# Design review: a minibinder for MK0666

The target was UPF0305 protein MK0666 from Methanopyrus kandleri.

Target sequence: MLRRDAWRQARFVHPRSYREKILRSLFFALTARINQMRRLDPEEYPEDPIEGYDRFLEIVREYAEDPDYDSPLLLLYESLSAAYAIFLRGEPVHPPGTEFPGVGKVRRTDDCYYCPIKERREDQPGSFCTLCPAEQDPEVVS

Starting binder sequence: DTKQSVLELHKKKHPLEAVAEGMKMIDEFMREKGISDEELDEAVRKALEKYIPTYYFKEEKLGQ

Structure prediction before any mutation:
């Protein structure tokens, strides 16, 4: 597991463009969540009803019904990662340390998480940001 | 295997069940197709590249 993650990171050590840097960052964040879920222990998590899950299903439905979004694999990866982070961990969709080059990084303080792009994304169709526990980073200039 | 099957996965009441079953779906997909972890990762990477939201790139300036 860990050697595999280091291998993937090494393959992305030299991004050439702004777009490649963002792709690398989002891909690593997504695969990090997938690796965490491979180690899921059901006994560690409550079975209580989950606040906000109806809204989460609406978001997944928007992707499922969007004829211009034609990737079941990506939808599976993103929706599992979001559900795990939000409802099972209480963590940001993009883990702390996730970089958005030219904008900022997801960061954790003593009391909360800050996301550099929340205000940019939260009103977009299909955005999980309204469910994400991170707040907009006040130090990021829009 | 389809976007609708992903939606049906999440309709379970508890995210724990959806995550556990979703991970099984990924493993089954790899086994049925005979693809490696690297090939799966590349397929995900390509899909992500296609659907990266445009405002990550400050879209007002890129013309997307």
């Amino acid at each position: 597991m860990l050697r595999r993650d280091a291998w993937r990171q090494a393959r992305f050590v030299h991004p050439r463009s702004y777009r490649e840097k963002i792709l690398r960052s989002l891909f690593f964040a997504l695969t990090a969540r997938i690796n965490q879920m491979r180690r899921l222990d059901p006994e560690e998590y409550p079975e209580d009803p989950i606040e906000g899950y109806d809204r989460f299903l609406e978001i997944v439905r928007e992707y499922a019904e969007d004829p211009d979004y034609d990737s079941p694999l990506l939808l599976l990866y993103e929706s599992l990662s979001a559900a795990y982070a939000i409802f099972l961990r209480g963590e940001p969709v993009h883990p702390p340390g996730t970089e958005f080059p030219g904008v900022g990084k997801v960061r954790r303080t003593d009391d909360c998480y800050y996301c550099p792009i929340k205000e940019r994304r939260e009103d977009q169709p299909g955005s999980f940001c309204t469910l994400c526990p991170a707040e907009q980073d006040p130090e990021v200039v829009s | 295997d389809t976007k609708q099957s992903v939606l049906e996965l999440h309709k379970k009441k508890h995210p724990l069940e959806a995550v556990a079953e979703g991970m099984k779906m990924i493993d089954e997909f790899m086994r049925e197709k005979g693809i490696s972890d690297e090939e799966l990762d590349e397929a995900v990477r390509k899909a992500l590249e296609k659907y990266i939201p445009t405002y990550y790139f400050k879209e007002e300036k890129l013309g997307q």

All structures and binding effects described here are model predictions, and experiments might show something different.

## Round 1: His14Gly, Tyr56Lys, Glu59Arg

His14Gly, Tyr56Lys and Glu59Arg left predicted binding unchanged, so the starting design remained the incumbent. In the loop after the binder's first helix, glycine gave up a hydrogen bond to the backbone of target Pro46. In the third helix, Lys56 lost the tyrosine's packing against target Leu26 and Ile117, while Arg59 only grazed target Tyr18. The contacts did not explain why these losses were tolerated.

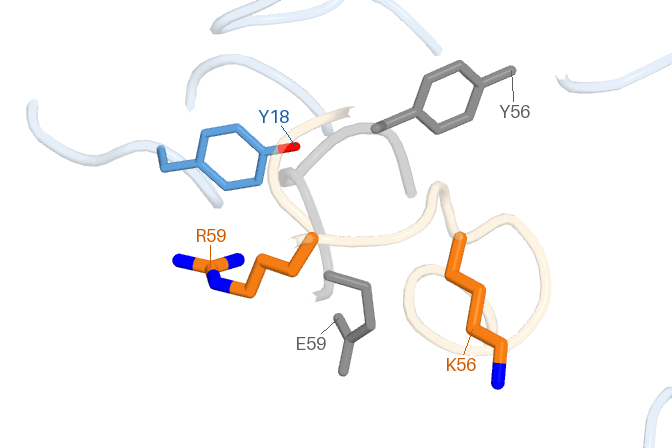
Tyr56Lys and Glu59Arg near target Tyr18, with the old binder overlaid on the new pose, old side chains in gray, new ones in orange and target residues in blue. Only one of the repeated predictions is pictured each time, with dashes for its possible hydrogen bonds; the description keeps to bonds found in a majority of the models.

## Round 2: His14Asn, Val44Thr, Glu49His

Together, His14Asn, Val44Thr and Glu49His were predicted to be neutral and were not kept. Binder Val44, in the third helix, had rested against target Phe27, Leu73 and Tyr77. The more polar threonine left that patch as the binder shifted position. Binder His49 added packing against target Phe27, perhaps compensating, while Asn14 lost the loop's contacts with target Pro46 and Glu47.

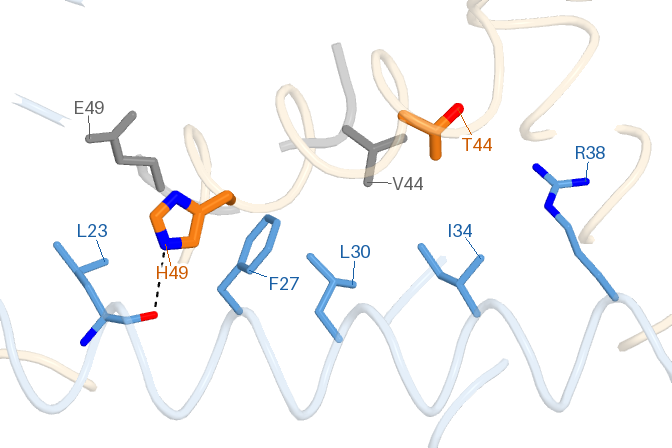
Val44Thr and Glu49His with target Leu23, Phe27, Ile34 and Arg38, the old binder overlaid on the new pose.

## Round 3: Thr2Ser, His10Leu, Tyr56Pro

With Thr2Ser, His10Leu and Tyr56Pro, predicted binding was unchanged, and the incumbent stayed. In the binder's first helix, Leu10 preserved packing against target Phe56 and Val60 but could not replace histidine's hydrogen bond to target Ser79. Binder Pro56 met target Tyr18 instead of the tyrosine's partners. Ser2, like the threonine before it, only brushed target Pro72.

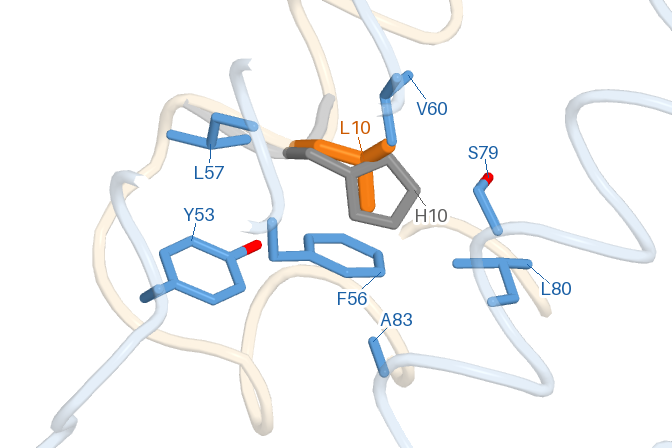
His10Leu among target Tyr53, Phe56, Val60, Ser79 and Leu80.

## Round 4: Glu49Arg, Tyr51Lys, Pro53Asp

The variant carrying Glu49Arg, Tyr51Lys and Pro53Asp was predicted to bind more tightly and became the incumbent. Each mutation placed a charge on the binder's third helix opposite a complementary one. Arg49 formed a salt bridge with target Glu20 while still leaning on target Leu23. Lys51 paired with target Glu78 and lay along target Tyr63, Tyr69 and Leu74. Asp53 reached target Arg19, where proline had made no lasting contact. Charge matching plausibly helped, but no single mutation could be credited.

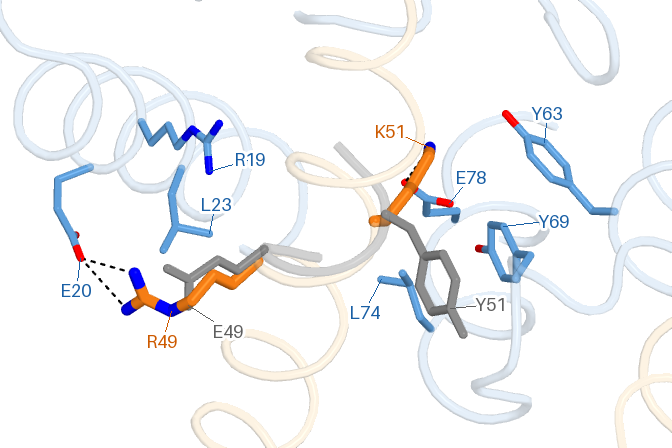
Tyr51Lys and Glu49Arg with target Glu20, Leu23, Tyr63, Tyr69, Leu74 and Glu78.

## Round 5: Asp1Met, Lys51Tyr, Tyr55Pro

Asp1Met, Lys51Tyr and Tyr55Pro were predicted to be neutral as a set and were dropped. At the binder's N-terminus, methionine covered target Pro72, Leu73 and Leu76, a hydrophobic patch that aspartate had hardly reached. Tyr51 gave up the salt bridge to target Glu78, and Pro55 lost the tyrosine's packing and its hydrogen bond to target Asp66. Gains and losses may have cancelled.

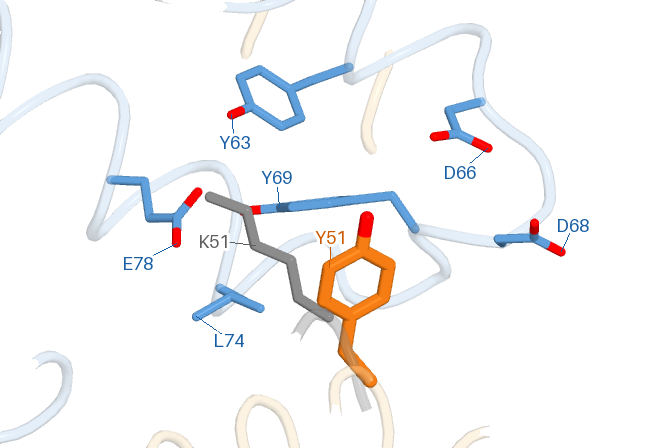
Lys51Tyr beside target Tyr63, Asp68, Tyr69 and Glu78.

## Round 6: Met23Leu, Lys51Tyr, Lys61Tyr

Met23Leu, Lys51Tyr and Lys61Tyr slightly improved predicted binding, and all were carried forward. This time binder Tyr51 retained lysine's packing partners and exchanged the salt bridge for a hydrogen bond to target Tyr63. Near the binder's C-terminus, Tyr61 lay against target Arg120 and hydrogen-bonded to target Gln124, whereas lysine had had no stable partner. In the second helix, binder Leu23 kept target Met37 and Arg38 but lost Ile34. The tyrosines may have supplied the small gain, though neither was tested alone.

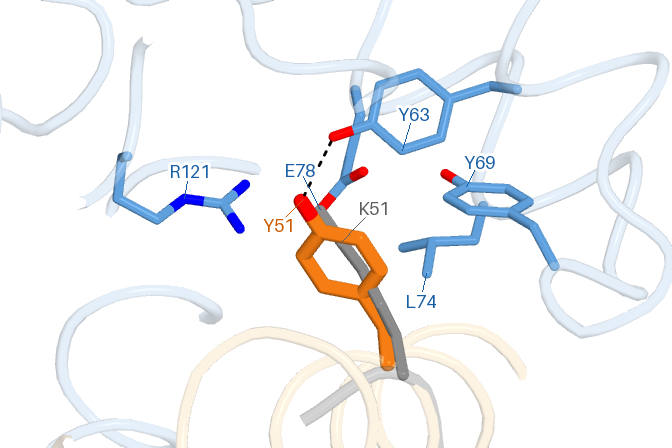
Lys51Tyr among target Tyr63, Tyr69, Leu74, Glu78 and Arg121.

## Round 7: Lys13Phe, His14Gly

Lys13Phe and His14Gly made no difference to predicted binding and were set aside. Binder Phe13 lost lysine's salt bridge to target Asp54 and engaged target Tyr53 only through its own backbone. Gly14 gave up packing against target Glu47. These loop side chains appeared to contribute little, consistent with the earlier replacements of His14.

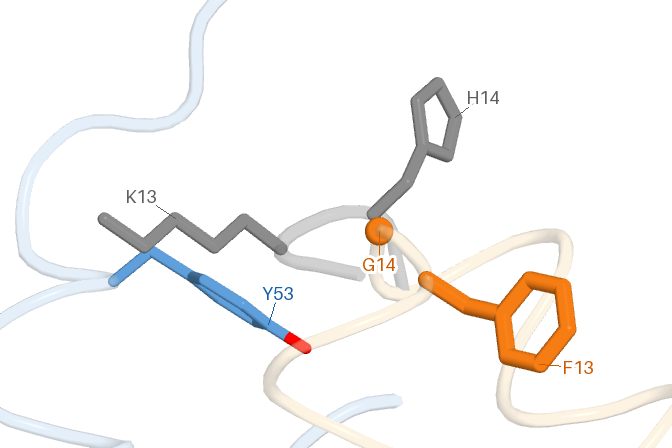
Lys13Phe and His14Gly near target Tyr53, the old binder overlaid on the new pose.

## Round 8: Leu9Val, Phe57Tyr

Leu9Val with Phe57Tyr was predicted to be neutral, leaving the incumbent in place. Binder position 9 only skimmed target Leu80 with either side chain. Binder Phe57 had contacted target Tyr18, Arg19 and Ile22, and tyrosine held only Arg19. Its added hydroxyl found no hydrogen-bond partner on the target.

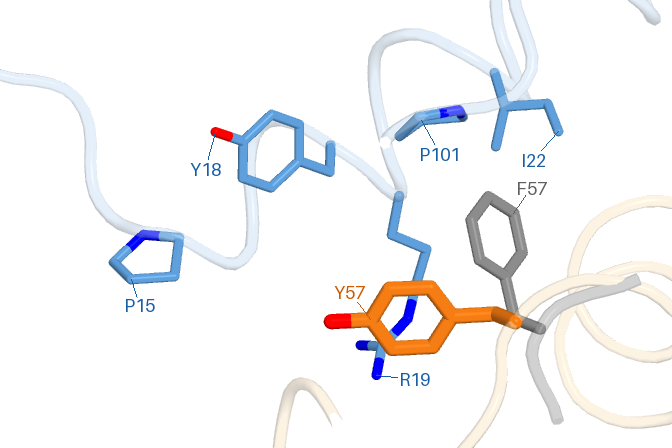
Phe57Tyr beside target Tyr18, Arg19 and Ile22.

## Round 9: Phe29Trp, Leu40Val

After Phe29Trp and Leu40Val, predicted binding was unchanged, and neither was retained. Both binder positions rested on target Leu73 before and after, and Val40 also met target Tyr77. This patch seemed to accept hydrophobic residues of different sizes, at least when one grew and the other shrank.

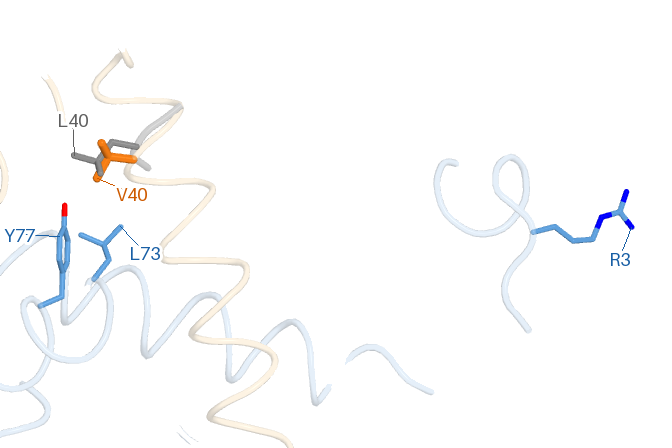
Leu40Val with target Arg3, Leu73 and Tyr77.

## Round 10: Met25Val, Lys50His

The Met25Val and Lys50His variant was predicted to bind about as tightly as the incumbent, which stayed. In the binder's second helix, the shorter valine largely withdrew from target Leu76. His50 traded a salt bridge with target Asp70 for a hydrogen bond to the backbone of target Asp68. Neither original contact appeared essential.

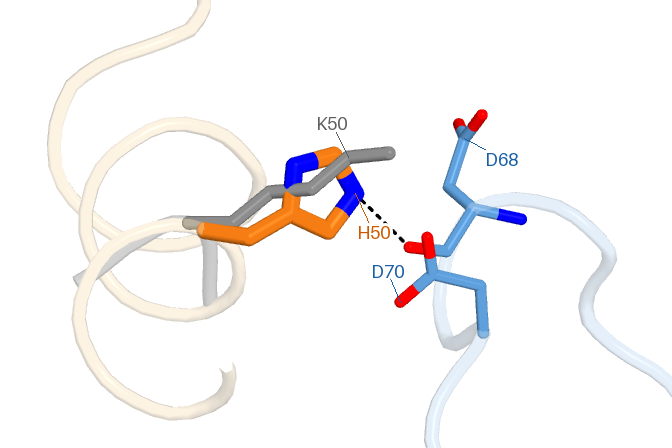
Lys50His near target Asp68 and Asp70.

## Round 11: His10Phe, Lys13Phe, Lys58Tyr

His10Phe, Lys13Phe and Lys58Tyr were predicted to be neutral and went no further. Binder Phe10 sat against target Phe56, Ser79 and Leu80 without histidine's hydrogen bond to Ser79. As with leucine earlier, nonpolar packing seemed an adequate substitute. Phe13 again lost the salt bridge to target Asp54, and binder position 58 had no lasting contact with either residue.

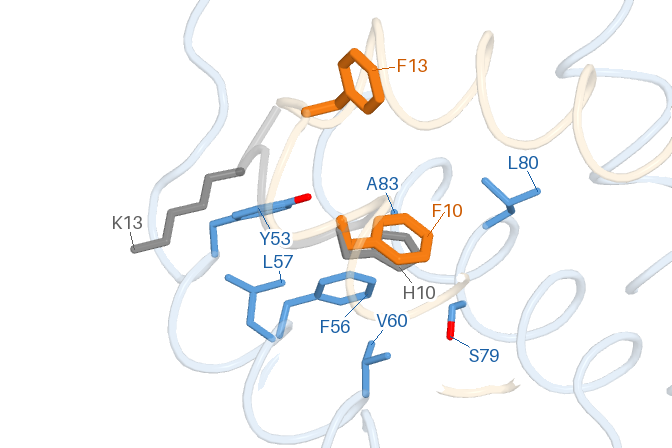
His10Phe and Lys13Phe with target Tyr53, Phe56, Ser79 and Leu80.

## Round 12: Asp27Glu, Tyr51Phe, Tyr61Glu

Asp27Glu, Tyr51Phe and Tyr61Glu left predicted binding unchanged and were not adopted. Binder Phe51 kept the tyrosine's packing without its hydrogen bond to target Tyr63, suggesting that the hydroxyl was dispensable. Glu27 lost the salt bridge to target Arg38 despite keeping the charge. Glu61 formed salt bridges with target Arg11 and Arg120, which may have offset the losses.

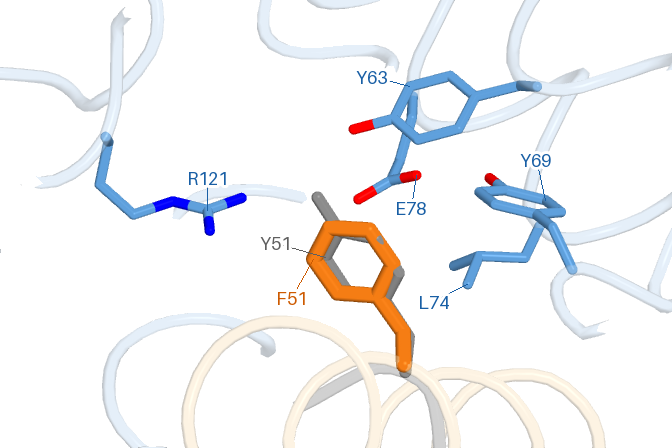
Tyr51Phe among target Tyr63, Tyr69, Leu74 and Glu78.

## Round 13: Lys3Val, Arg45Phe, Tyr55Lys

Lys3Val, Arg45Phe and Tyr55Lys reduced predicted binding and were rejected. Binder Lys3 had reached from the first helix to hydrogen-bond with the backbone of target Ala64, Asp66 and Tyr69. Valine, short and without a side-chain donor, kept only contact with target Pro72. Phe45 preserved arginine's packing against target Leu23 and Phe27, while Lys55 left target Tyr69 and formed salt bridges with target Asp66 and Asp68. Losing the Lys3 anchor was a likely cause, although it was not isolated.

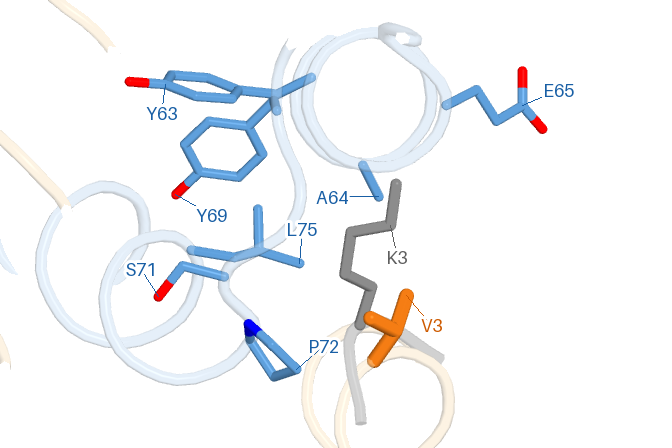
Lys3Val beside target Ala64, Tyr69, Pro72 and Leu75.

## Round 14: Lys13Phe, Leu40Met, Asp41Trp

The combination of Lys13Phe, Leu40Met and Asp41Trp was predicted to be neutral, and the incumbent stood. Binder Asp41 had touched target Phe27, and tryptophan spread further across target Leu30, Thr31, Ile34 and Tyr77. Met40 stayed on target Leu73, and Phe13 again gave up target Asp54. The contacts did not make clear why the broader packing brought no benefit.

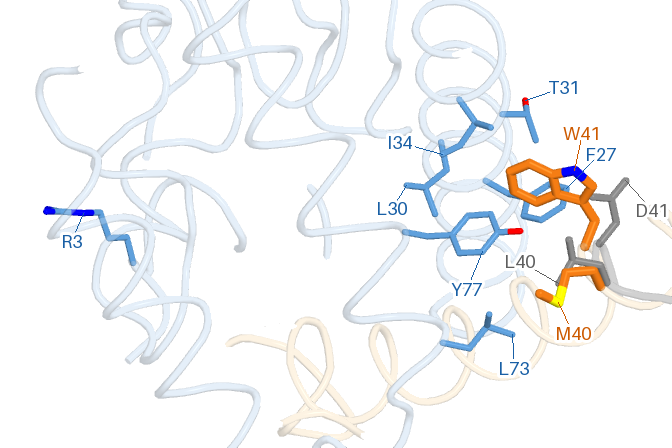
Asp41Trp and Leu40Met with target Phe27, Leu30, Thr31, Ile34, Leu73 and Tyr77.

## Round 15: Asp41Tyr, Tyr55Trp

With Asp41Tyr and Tyr55Trp, the binder was predicted to bind more weakly, so both were discarded. Tyr41 kept target Phe27 and added target Arg3, Ala6 and Thr31. Trp55 merely rested against target Asp66, losing the hydrogen bonds to target Asp66 and Arg121 and the packing against target Tyr69. Since a large ring had been tolerated at binder position 41, poor fit of the bulky Trp55 was the likelier cause. Lost contacts alone were an incomplete explanation, because Pro55 had appeared in a neutral variant.

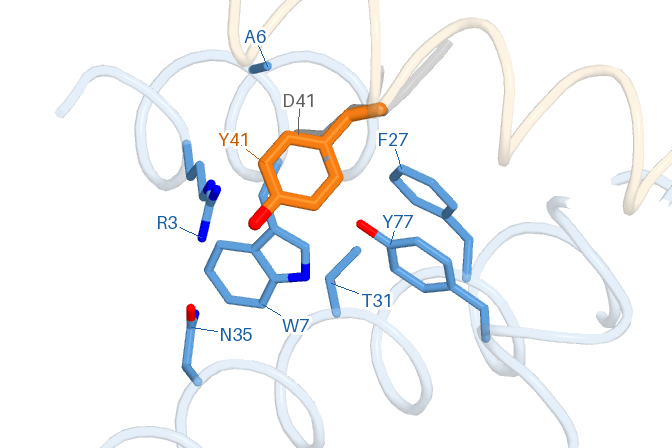
Asp41Tyr near target Arg3, Ala6, Phe27 and Thr31.

## Round 16: Tyr56Lys, Tyr61Leu

Pairing Tyr56Lys with Tyr61Leu was predicted to be deleterious, and the incumbent was kept. Binder Tyr56 had hydrogen-bonded to target His94 and nestled against target Phe100, Ile117 and Arg121, whereas lysine found no stable partner. Leu61 moved onto target Tyr18, Phe100 and Ile117 but lost the hydrogen bond to target Gln124. Lys56 had been tolerated in round 1, so the cost may have come from removing both tyrosines together.

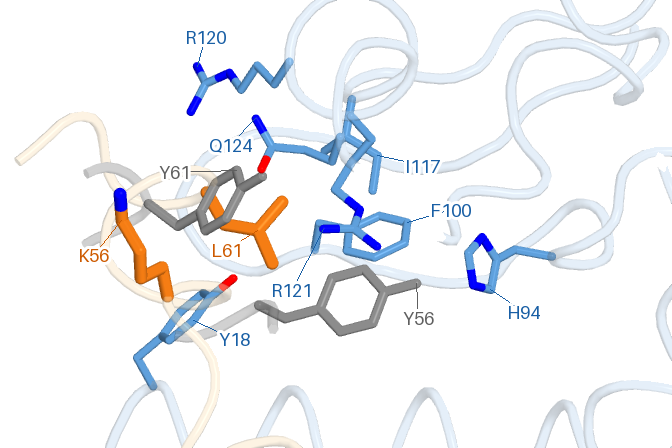
Tyr61Leu and Tyr56Lys with target Tyr18, His94, Phe100, Ile117 and Gln124.

## Round 17: His10Phe, Lys11Glu, Tyr61Leu

His10Phe, Lys11Glu and Tyr61Leu had no net effect on predicted binding and were not kept. Binder Phe10 packed as in round 11, and Glu11 gained a salt bridge with target Arg61. Binder Leu61 lost the tyrosine's contacts and only brushed target Arg19. Leucine there thus seemed tolerable with binder Tyr56 present, although the new salt bridge could have masked a cost.

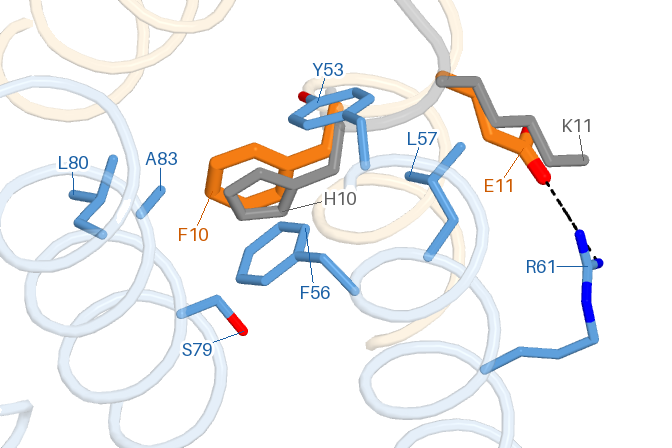
His10Phe and Lys11Glu with target Phe56, Leu57, Arg61, Ser79 and Leu80.

## Round 18: Asp1Met, Glu59Arg

Asp1Met and Glu59Arg were predicted to be slightly beneficial, and this variant became the incumbent. Binder Met1 again laid a nonpolar side chain across target Pro72, Leu73 and Leu76. Arg59 formed salt bridges with target Asp66 and Asp68, an acidic loop unsuited to glutamate, which had made no lasting contact. Each mutation had earlier appeared in a neutral set, so the gain could not be assigned to either.

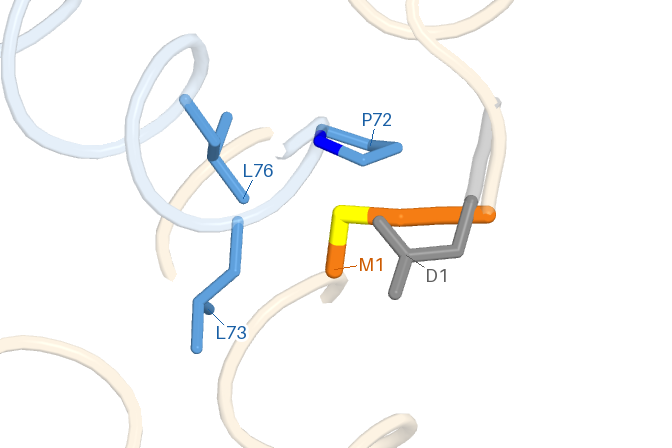
Asp1Met against target Pro72, Leu73 and Leu76.

## Round 19: Arg49Glu, Asp53Pro, Tyr56Lys

Arg49Glu, Asp53Pro and Tyr56Lys left predicted binding unchanged, and the incumbent remained. Restoring the starting residues at binder positions 49 and 53 removed the salt bridges to target Glu20 and Arg19, although packing against target Leu23 and Arg19 persisted. Lys56 left the tyrosine's hydrophobic site for target Gln124. The contacts did not explain this tolerance, which cautioned against crediting round 4 to those salt bridges alone.

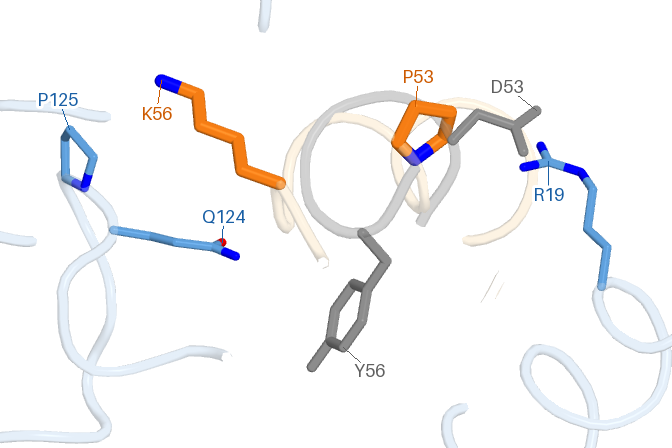
Tyr56Lys and Asp53Pro with target Arg19, Gln124 and Pro125, the old binder overlaid on the new pose.

## The final design

The best design was the round 18 variant, which was predicted to bind far more tightly than the start and had a confidently modelled interface. It carried Asp1Met, Met23Leu, Glu49Arg, Pro53Asp, Glu59Arg and Lys61Tyr. Binder position 51 had returned to tyrosine, and Tyr61 showed no lasting target contact in the final model.

Final binder sequence: MTKQSVLELHKKKHPLEAVAEGLKMIDEFMREKGISDEELDEAVRKALRKYIDTYYFKREYLGQ

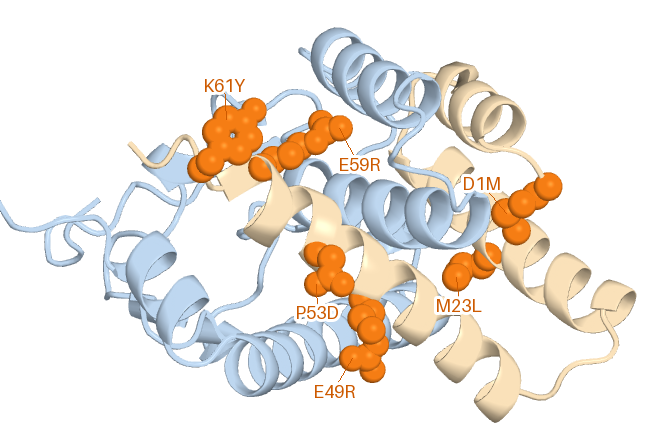
The final complex, with the target in pale blue, the binder in pale orange and side chains that differ from the start as orange spheres.

## What this target wants from a binder

The predictions favored a hydrophobic center with complementary charges around it. Binder Val44, Ala47, Leu48 and Ile52 covered the surface formed by target Leu23, Leu26, Phe27, Leu73, Leu74 and Tyr77. Binder Val6 and Ile26 met target Leu76, and binder Pro15 and Leu16 met target Leu88. Of these binder positions only 44 was varied, so their importance was inferred from the structures.

At the edges, the favored design had lysine at binder position 3 to donate hydrogen bonds to the target backbone, and methionine at position 1 for the patch around target Pro72. Its Arg59 faced target Asp66 and Asp68, Arg49 faced target Glu20, and Asp53 faced target Arg19, though none of these pairs was shown to be necessary. Binder position 51 accepted tyrosine, phenylalanine or lysine, each long enough to pack against target Tyr69 and Leu74. Binder position 10 accepted histidine, leucine or phenylalanine, and loop positions 13 and 14 were permissive.

The predictions disfavored variants that shortened binder Lys3 to valine, put lysine or tryptophan in place of Tyr55, or removed Tyr56 and Tyr61 together, although each warning came from combined mutations. Large rings at binder position 41 added contact without improving predicted binding in either variant that carried one.